Engineer: The target is a Sel1 repeat family protein from Rhodobacterales: MFRSAATAALLLLPAAPLAADEFGILNPEEGGISRLAENIAVHPDRVGTLCWIAYEVQKGGGKDHVAAAEAMTLCAESGNAPSMILLAHAYENGSGVPKDPAMATGWLRRAAETGYSMGEYHYAVALAKGIGTKADPEAARHWMQRAADHGSRDAVLALSDGLTN

The starting minibinder is: MRKFRDRVYEKYPEEARKLHFLMFLIEQEDREARKRGEELDVEEFLERIESEVKEFFKKNPSSDVYQRPEKIIKLVQEVAEEFYAEQ

The predicted pose of the binder on its target:
């Protein structure tokens, strides 16, 4: 039963040492990088840690791209906007996922909708250039302005230099 | 300044670019704590997950090198403590 941990506490056992139970999913034998996505799905209380691990692996660009991209998808689905942007980059380059500009821009849009200035900026660029979506310079200016209002210095510079240049 | 992230960008604009992910984790954890009727302890949260992340890469050395910006994490922690304490 899902409440077995609470029932085990009723057995008057002393606090267990920090052993496999607390860090077990972090051990190579029980999870490691290849099981990040599985562990994110079944350990909601560890999502912060596991998503940080996945983010660092994907950002590093090494041989573990496939496992990291799979985990990053779950983190992006949980609403972590920086994960959405790294995942969009993965789709742009085919890193751990098949290259797919439309999927990439879809994730940039979701990041933009969170109000994350980096997402707003990158989505605005995709709209200006028609990457993974029909070019829409008017929408691009709208999102670039939102990014600038939310602290994106890149967006401020883009507006001052002309959006589509 | 409306959001925690905006405060970090104002105070530490160069360092903030390196910490987007952590700033979002802090905001997400704050929302979850509020759903439980709790106040987020930012220091405890960051120390716990950083310790777990460091232990992961220590035990899984075949992955790419983990870059640990301890100094920069501490700057974000200080801003978060000020920001969330202003309530």
């Amino acid at each position: 039963m899902f409440r077995s941990a609470a029932t085990a506490a009723l057995l008057l056992l002393p606090a267990a040492p920090l052993a496999a139970d607390e860090f077990g999913i972090l051990n190579p034998e029980e999870g490691g990088i290849s099981r990040l996505a599985e562990n994110i799905a079944v350990h909601p209380d560890r999502v912060g840690t596991l998503c940080w691990i996945a983010y660092e692996v994907q950002k590093g660009g090494g041989k573990d791209h496939v496992a990291a991209a799979e985990a990053m998808t779950l983190c992006a689905e949980s609403g972590n906007a920086p994960s959405m942007i790294l995942l969009a980059h993965a789709y742009e380059n085919g890193s751990g996922v098949p290259k797919d500009p439309a999927m990439a821009t879809g994730w940039l849009r979701r990041a933009a909708e969170t109000g994350y200035s980096m997402g707003e900026y990158h989505y605005a660029v995709a709209l200006a250039k028609g990457i993974g979506t029909k070019a829409d310079p008017e929408a691009a200016r709208h999102w670039m302005q939102r990014a600038a209002d939310h602290g994106s210095r890149d967006a401020v510079l883009a507006l001052s230099d002309g959006l589509t240049n | 300044m409306r959001k925690f992230r905006d405060r970090v960008y104002e105070k530490y604009p160069e360092e903030a670019r390196k910490l987007h992910f952590l700033m979002f984790l802090i905001e997400q954890e704050d929302r979850e704590a509020r759903k439980r009727g709790e106040e987020l302890d930012v220091e405890e949260f960051l120390e716990r997950i950083e310790s777990e992340v460091k232990e992961f890469f220590k035990k899984n050395p075949s992955s790419d090198v983990y870059q640990r910006p301890e100094k920069i994490i501490k700057l974000v922690q200080e801003v978060a403590e000020e920001f969330y304490a202003e309530q």

Analyst: All structures and binding outcomes here are computed, not measured.

Engineer: Is binding impaired by the binder mutations F57→G/D64→G?

Analyst: Yes, predicted binding is impaired. Binder F57 rests against target I53, E56 and V57, while binder D64 touches target G60 and hydrogen-bonds to the G62 backbone. The glycines keep none of this and may also loosen their helices. The starting design remains the baseline.

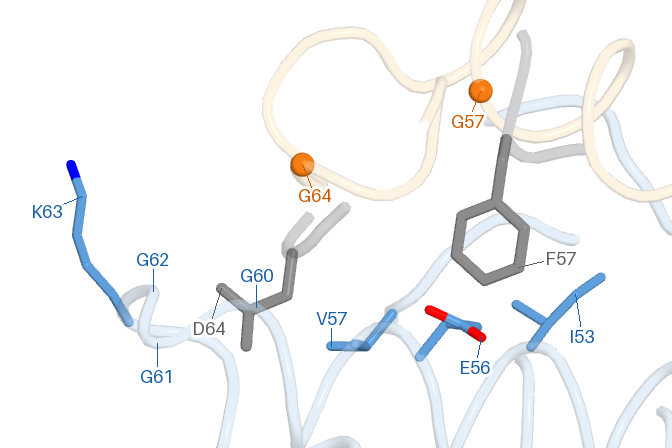
F57→G/D64→G near target I53, E56, V57 and G60, with old side chains gray, new ones orange and target residues blue. Dashes in these pictures mark polar contacts in a single prediction; some don't hold up in repeat predictions, and the text doesn't count them.

Engineer: Summarise the binding consequence of the L22→R variant.

Analyst: Reduced binding is predicted, so it is dropped. Arginine lies against target W52 as leucine does, but binder I73 loses its contact with that ring. A charge probably fits poorly among the nonpolar side chains there.

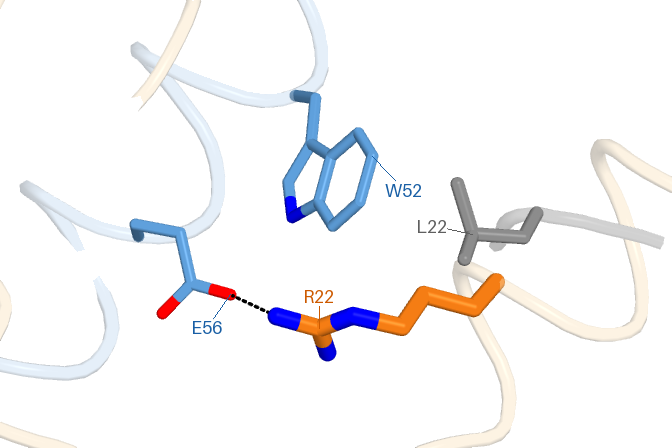
L22→R beside target W52 and E56.

Engineer: Is complex formation favoured or disfavoured by E10→D/K58→A?

Analyst: Favoured in the predictions, making this the baseline. Binder E10 has no lasting contact, whereas the shorter aspartate forms a salt bridge with target R153. Binder D6 also gains target H150 and G151, and binder K18 gains target Y55. Neither residue at binder position 58 engages the target, so the bridge is a plausible cause, though the mutations aren't tested separately.

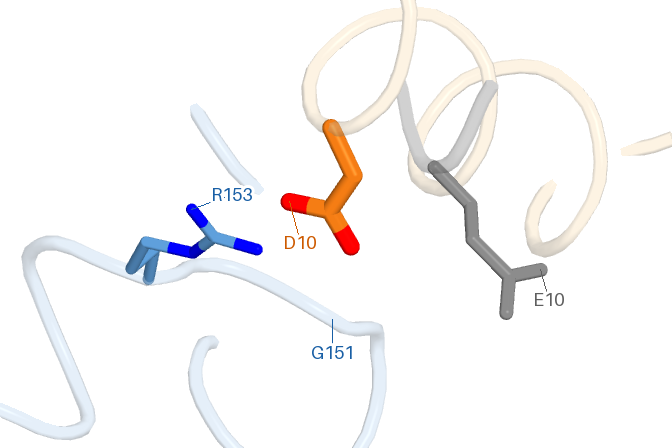
E10→D near target G151 and R153, with the old binder overlaid on the new pose.

Engineer: Does N60→L impair binding?

Analyst: Yes, severely, by prediction, and the baseline stays. Binder N60, in a loop, hydrogen-bonds to the backbone of target L26 and touches P28. Leucine's side chain cannot make that bond, which may explain the loss, but the variant has no reliable placement on the target to inspect.

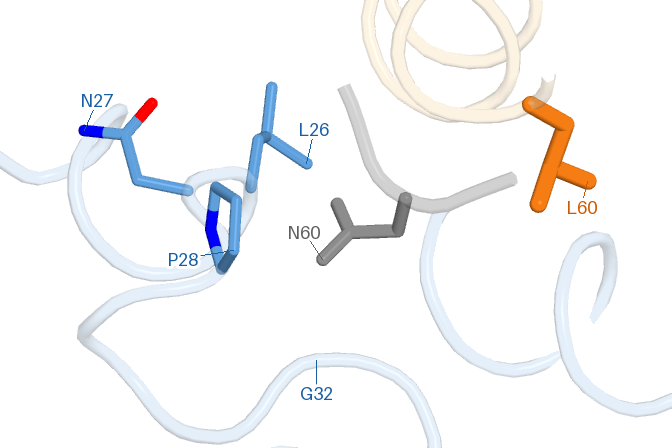
N60→L overlaid on the earlier pose, near target L26, N27 and P28.

Engineer: What does D6→V/N60→V mean for binding?

Analyst: Greatly reduced predicted binding, so both are discarded. Binder D6 hydrogen-bonds to target S117, and binder N60 to the target L26 backbone. Valine offers neither bond, and the binder's position becomes uncertain. The blame can't be divided, although both nonpolar replacements for N60 accompany large losses.

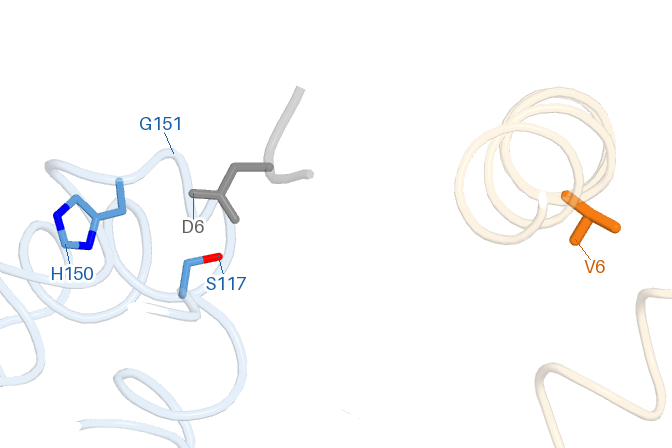
D6→V overlaid on the earlier pose, near target S117, H150 and G151.

Engineer: Does E50→D favour or disfavour the complex?

Analyst: The modelled complex is disfavoured, so E50 stays. This glutamate in the binder's third helix leans on target W52, and aspartate seems too short to reach. The salt bridge from binder D10 to target R153 also disappears.

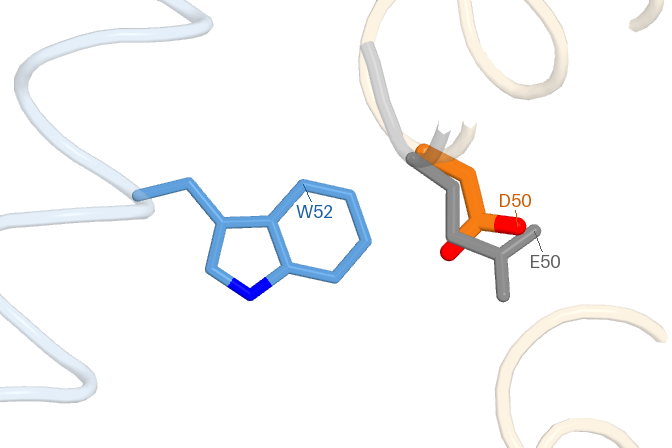
E50→D beside target W52.

Engineer: Is binding impaired by K59→Q?

Analyst: Yes, it is predicted to weaken, and K59 is retained. The binder's loop lysine hydrogen-bonds to target N27, while glutamine only rests against it. Binder V53 also loses target T49. Both losses may contribute.

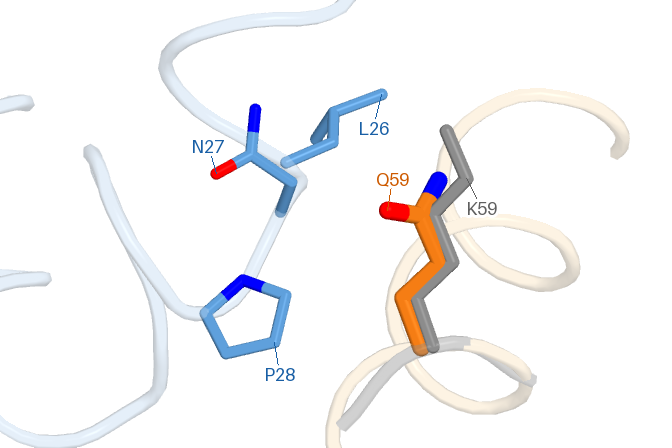
K59→Q near target L26, N27 and P28.

Engineer: Sum up the effect of F24→Y on binding.

Analyst: Reduced computed binding, leaving the baseline unchanged. F24, in the binder's second helix, sits against target A81, P82 and Y116. Tyrosine hydrogen-bonds to the target G79 backbone and touches N80 and P82, but gives up A81 and Y116. Binder D6 and K18 lose contacts too, so the new bond apparently doesn't repay the lost packing.

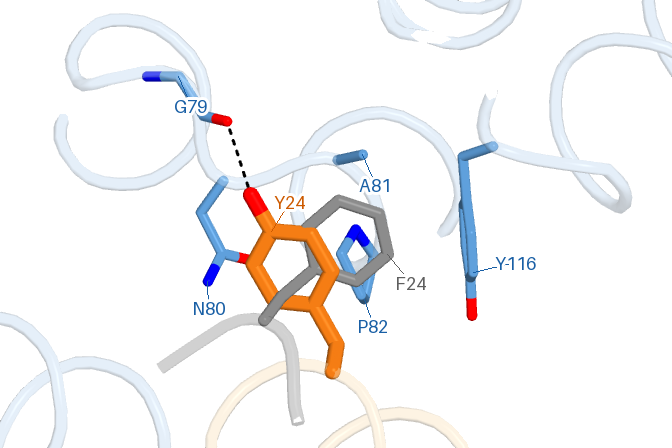
F24→Y among target G79, N80, A81, P82 and Y116.

Engineer: Is complex formation favoured or disfavoured by H20→F/F56→W?

Analyst: Strongly disfavoured in the predictions, and neither is kept. Binder H20 hydrogen-bonds to target Y116, and binder F56 nestles among target L26, G32, I33, L36 and I53. Phenylalanine lacks histidine's polar atoms and tryptophan may be too bulky, but without a trustworthy pose these remain guesses.

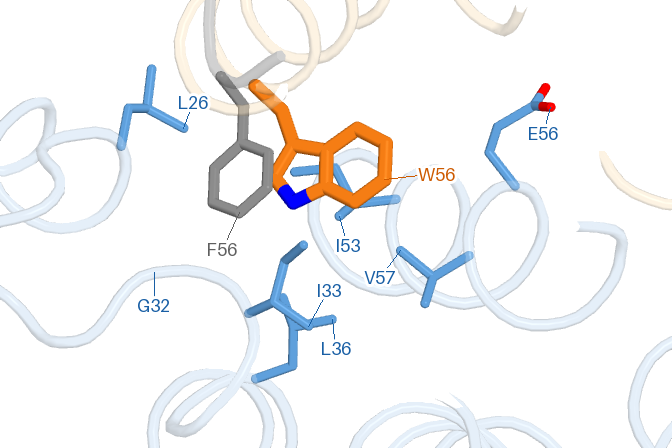
F56→W overlaid on the earlier pose, among target L26, G32, I33, L36 and I53.

Engineer: Does binding suffer with K18→V/H20→V?

Analyst: Yes, a large loss is predicted, so the baseline holds. Binder K18 lies along target W52 and Y55 and pairs with E56, while binder H20 bonds to target Y116. Valines can supply neither the charge nor the hydrogen bond. No dependable arrangement emerges, and either mutation could be responsible.

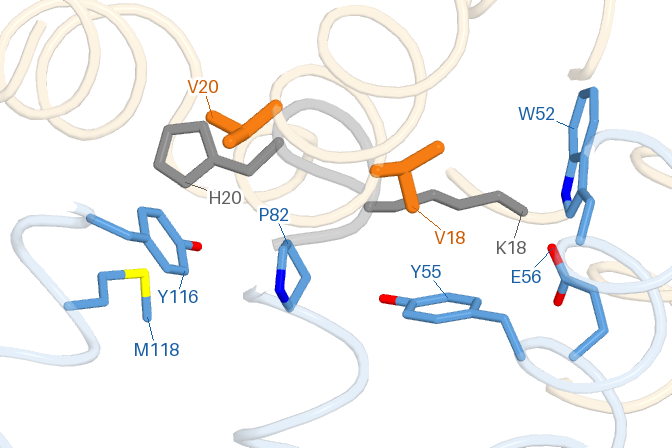
K18→V/H20→V overlaid on the earlier pose, near target W52, Y55, E56 and Y116.

Engineer: Summarise what P69→L does to binding.

Analyst: Greatly enhanced predicted binding, and it becomes the baseline. Proline in the binder's fourth helix makes no stable contact, whereas leucine reaches target W52, I53 and E56. The binder shifts, bringing its R5, H20 and L25 against target H150, M118 and W52 respectively, while its D6 and K18 lose some packing. Covering more of the target helix probably helps, and removing proline may steady the binder's own.

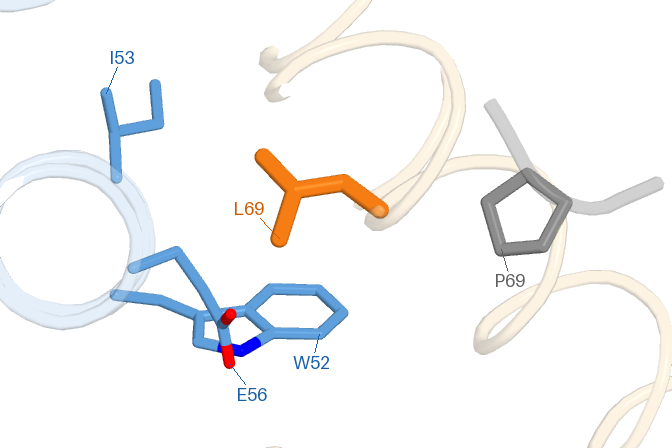
P69→L beside target W52, I53 and E56, with the old binder overlaid on the new pose.

Engineer: Is the complex favoured or disfavoured by F24→Y/S62→D?

Analyst: Favoured, as modelled, and both join the baseline. This time tyrosine keeps phenylalanine's contacts with target N80, A81, P82 and Y116 while hydrogen-bonding to the G79 and A81 backbones. Binder H20 gains a bond to target Y55 but loses its packing against Y116. Neither residue at binder loop position 62 holds the target. The shifted pose may suit tyrosine better, though a contribution from S62→D can't be excluded.

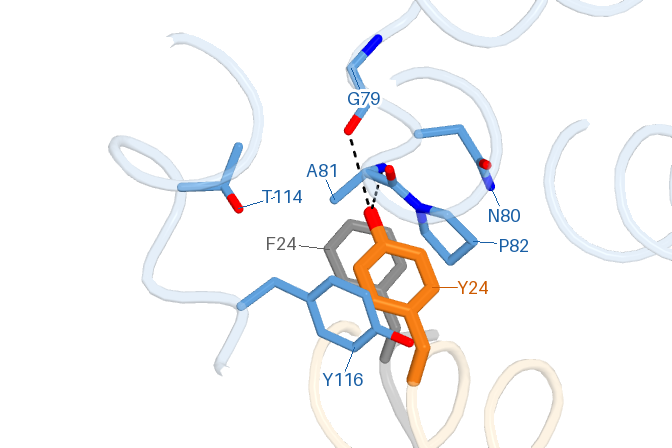
F24→Y among target G79, N80, A81, P82 and Y116.

Engineer: Is binding impaired by H20→N/L69→Q?

Analyst: No, predicted binding is roughly preserved, and the baseline stays. Asparagine loses histidine's bonds to target Y55 and Y116, only grazing Y116 and M118. Glutamine covers target W52, I53 and E56 as leucine does. New contacts from binder V53 and V65, to target W52 and E56 respectively, may compensate.

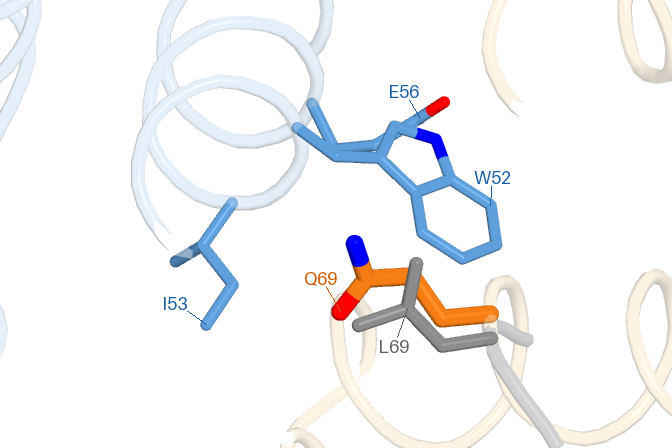
L69→Q beside target W52, I53 and E56.

Engineer: What is the binding consequence of F21→I/I73→K?

Analyst: Sharply reduced binding is expected, so neither carries forward. Binder F21 fits against target C51, W52, Y55 and P82, and isoleucine loses C51. Binder I73 rests on target W52, which lysine hardly reaches. Binder H20 also loses its hydrogen bonds, and binder L25 leaves target W52. Together the mutations seem to disrupt the nonpolar cluster around that ring.

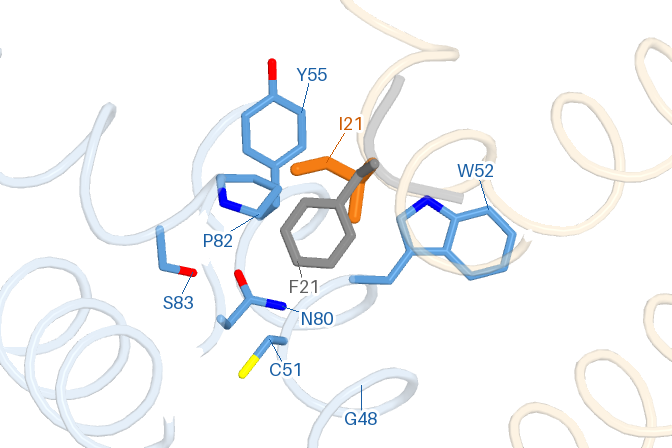
F21→I among target C51, W52, Y55 and P82.

Engineer: Does E55→K/L69→F favour or disfavour complex formation?

Analyst: It is predicted to disfavour it, and both are dropped. Binder E55 forms a salt bridge with target R46, while lysine reverses the charge and touches target F23 instead. Phenylalanine keeps leucine's partners, but binder R68 loses its salt bridge with target E56. The lost charge pairs are a likely cause, with neither mutation isolated.

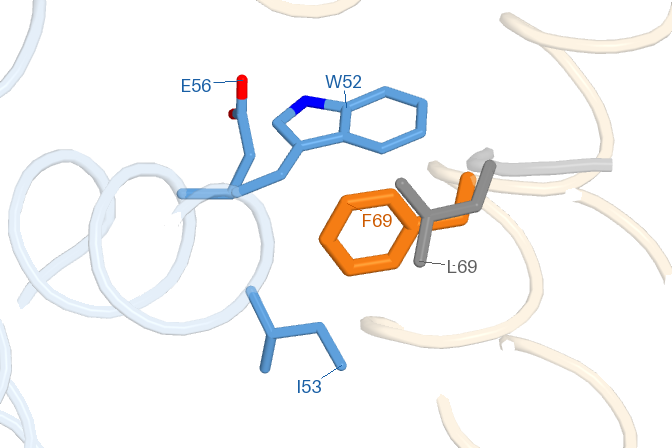
L69→F beside target W52, I53 and E56.

Engineer: Which design is best overall?

Analyst: The one carrying E10→D/F24→Y/K58→A/S62→D/P69→L, with a confidently modelled interface and far better predicted binding than the start: MRKFRDRVYDKYPEEARKLHFLMYLIEQEDREARKRGEELDVEEFLERIESEVKEFFAKNPDSDVYQRLEKIIKLVQEVAEEFYAEQ

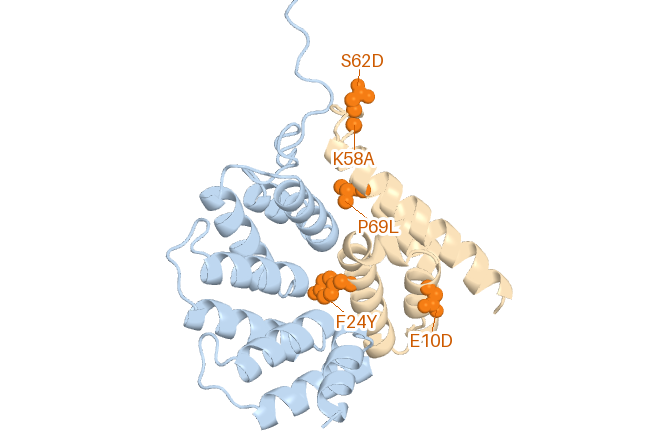
The final complex, with the target pale blue, the binder pale orange and side chains that differ from the start as orange spheres.

Engineer: What does this target want from a binder?

Analyst: The predictions favour nonpolar side chains around target W52, supplied by binder F21, L22, L25, I49, L69, I72 and I73. Leucine at 69 brings the largest gain, although glutamine is tolerated alongside H20→N. The rings of binder F56 and F57 cover target I53. Binder Y24 is favoured in a setting where it adds backbone hydrogen bonds without sacrificing packing.

Around that core, they favour complementary charges: binder D10, E55 and R68 opposite target R153, R46 and E56 respectively. Binder positions 20, 59 and 60 appear to prefer side chains that can hydrogen-bond, here histidine, lysine and asparagine.

They argue against positive charges at binder positions 22, 55 and 73, nonpolar replacements at 20 and 60, and smaller side chains at 21, 50 and 57, though much of that evidence comes from paired mutations.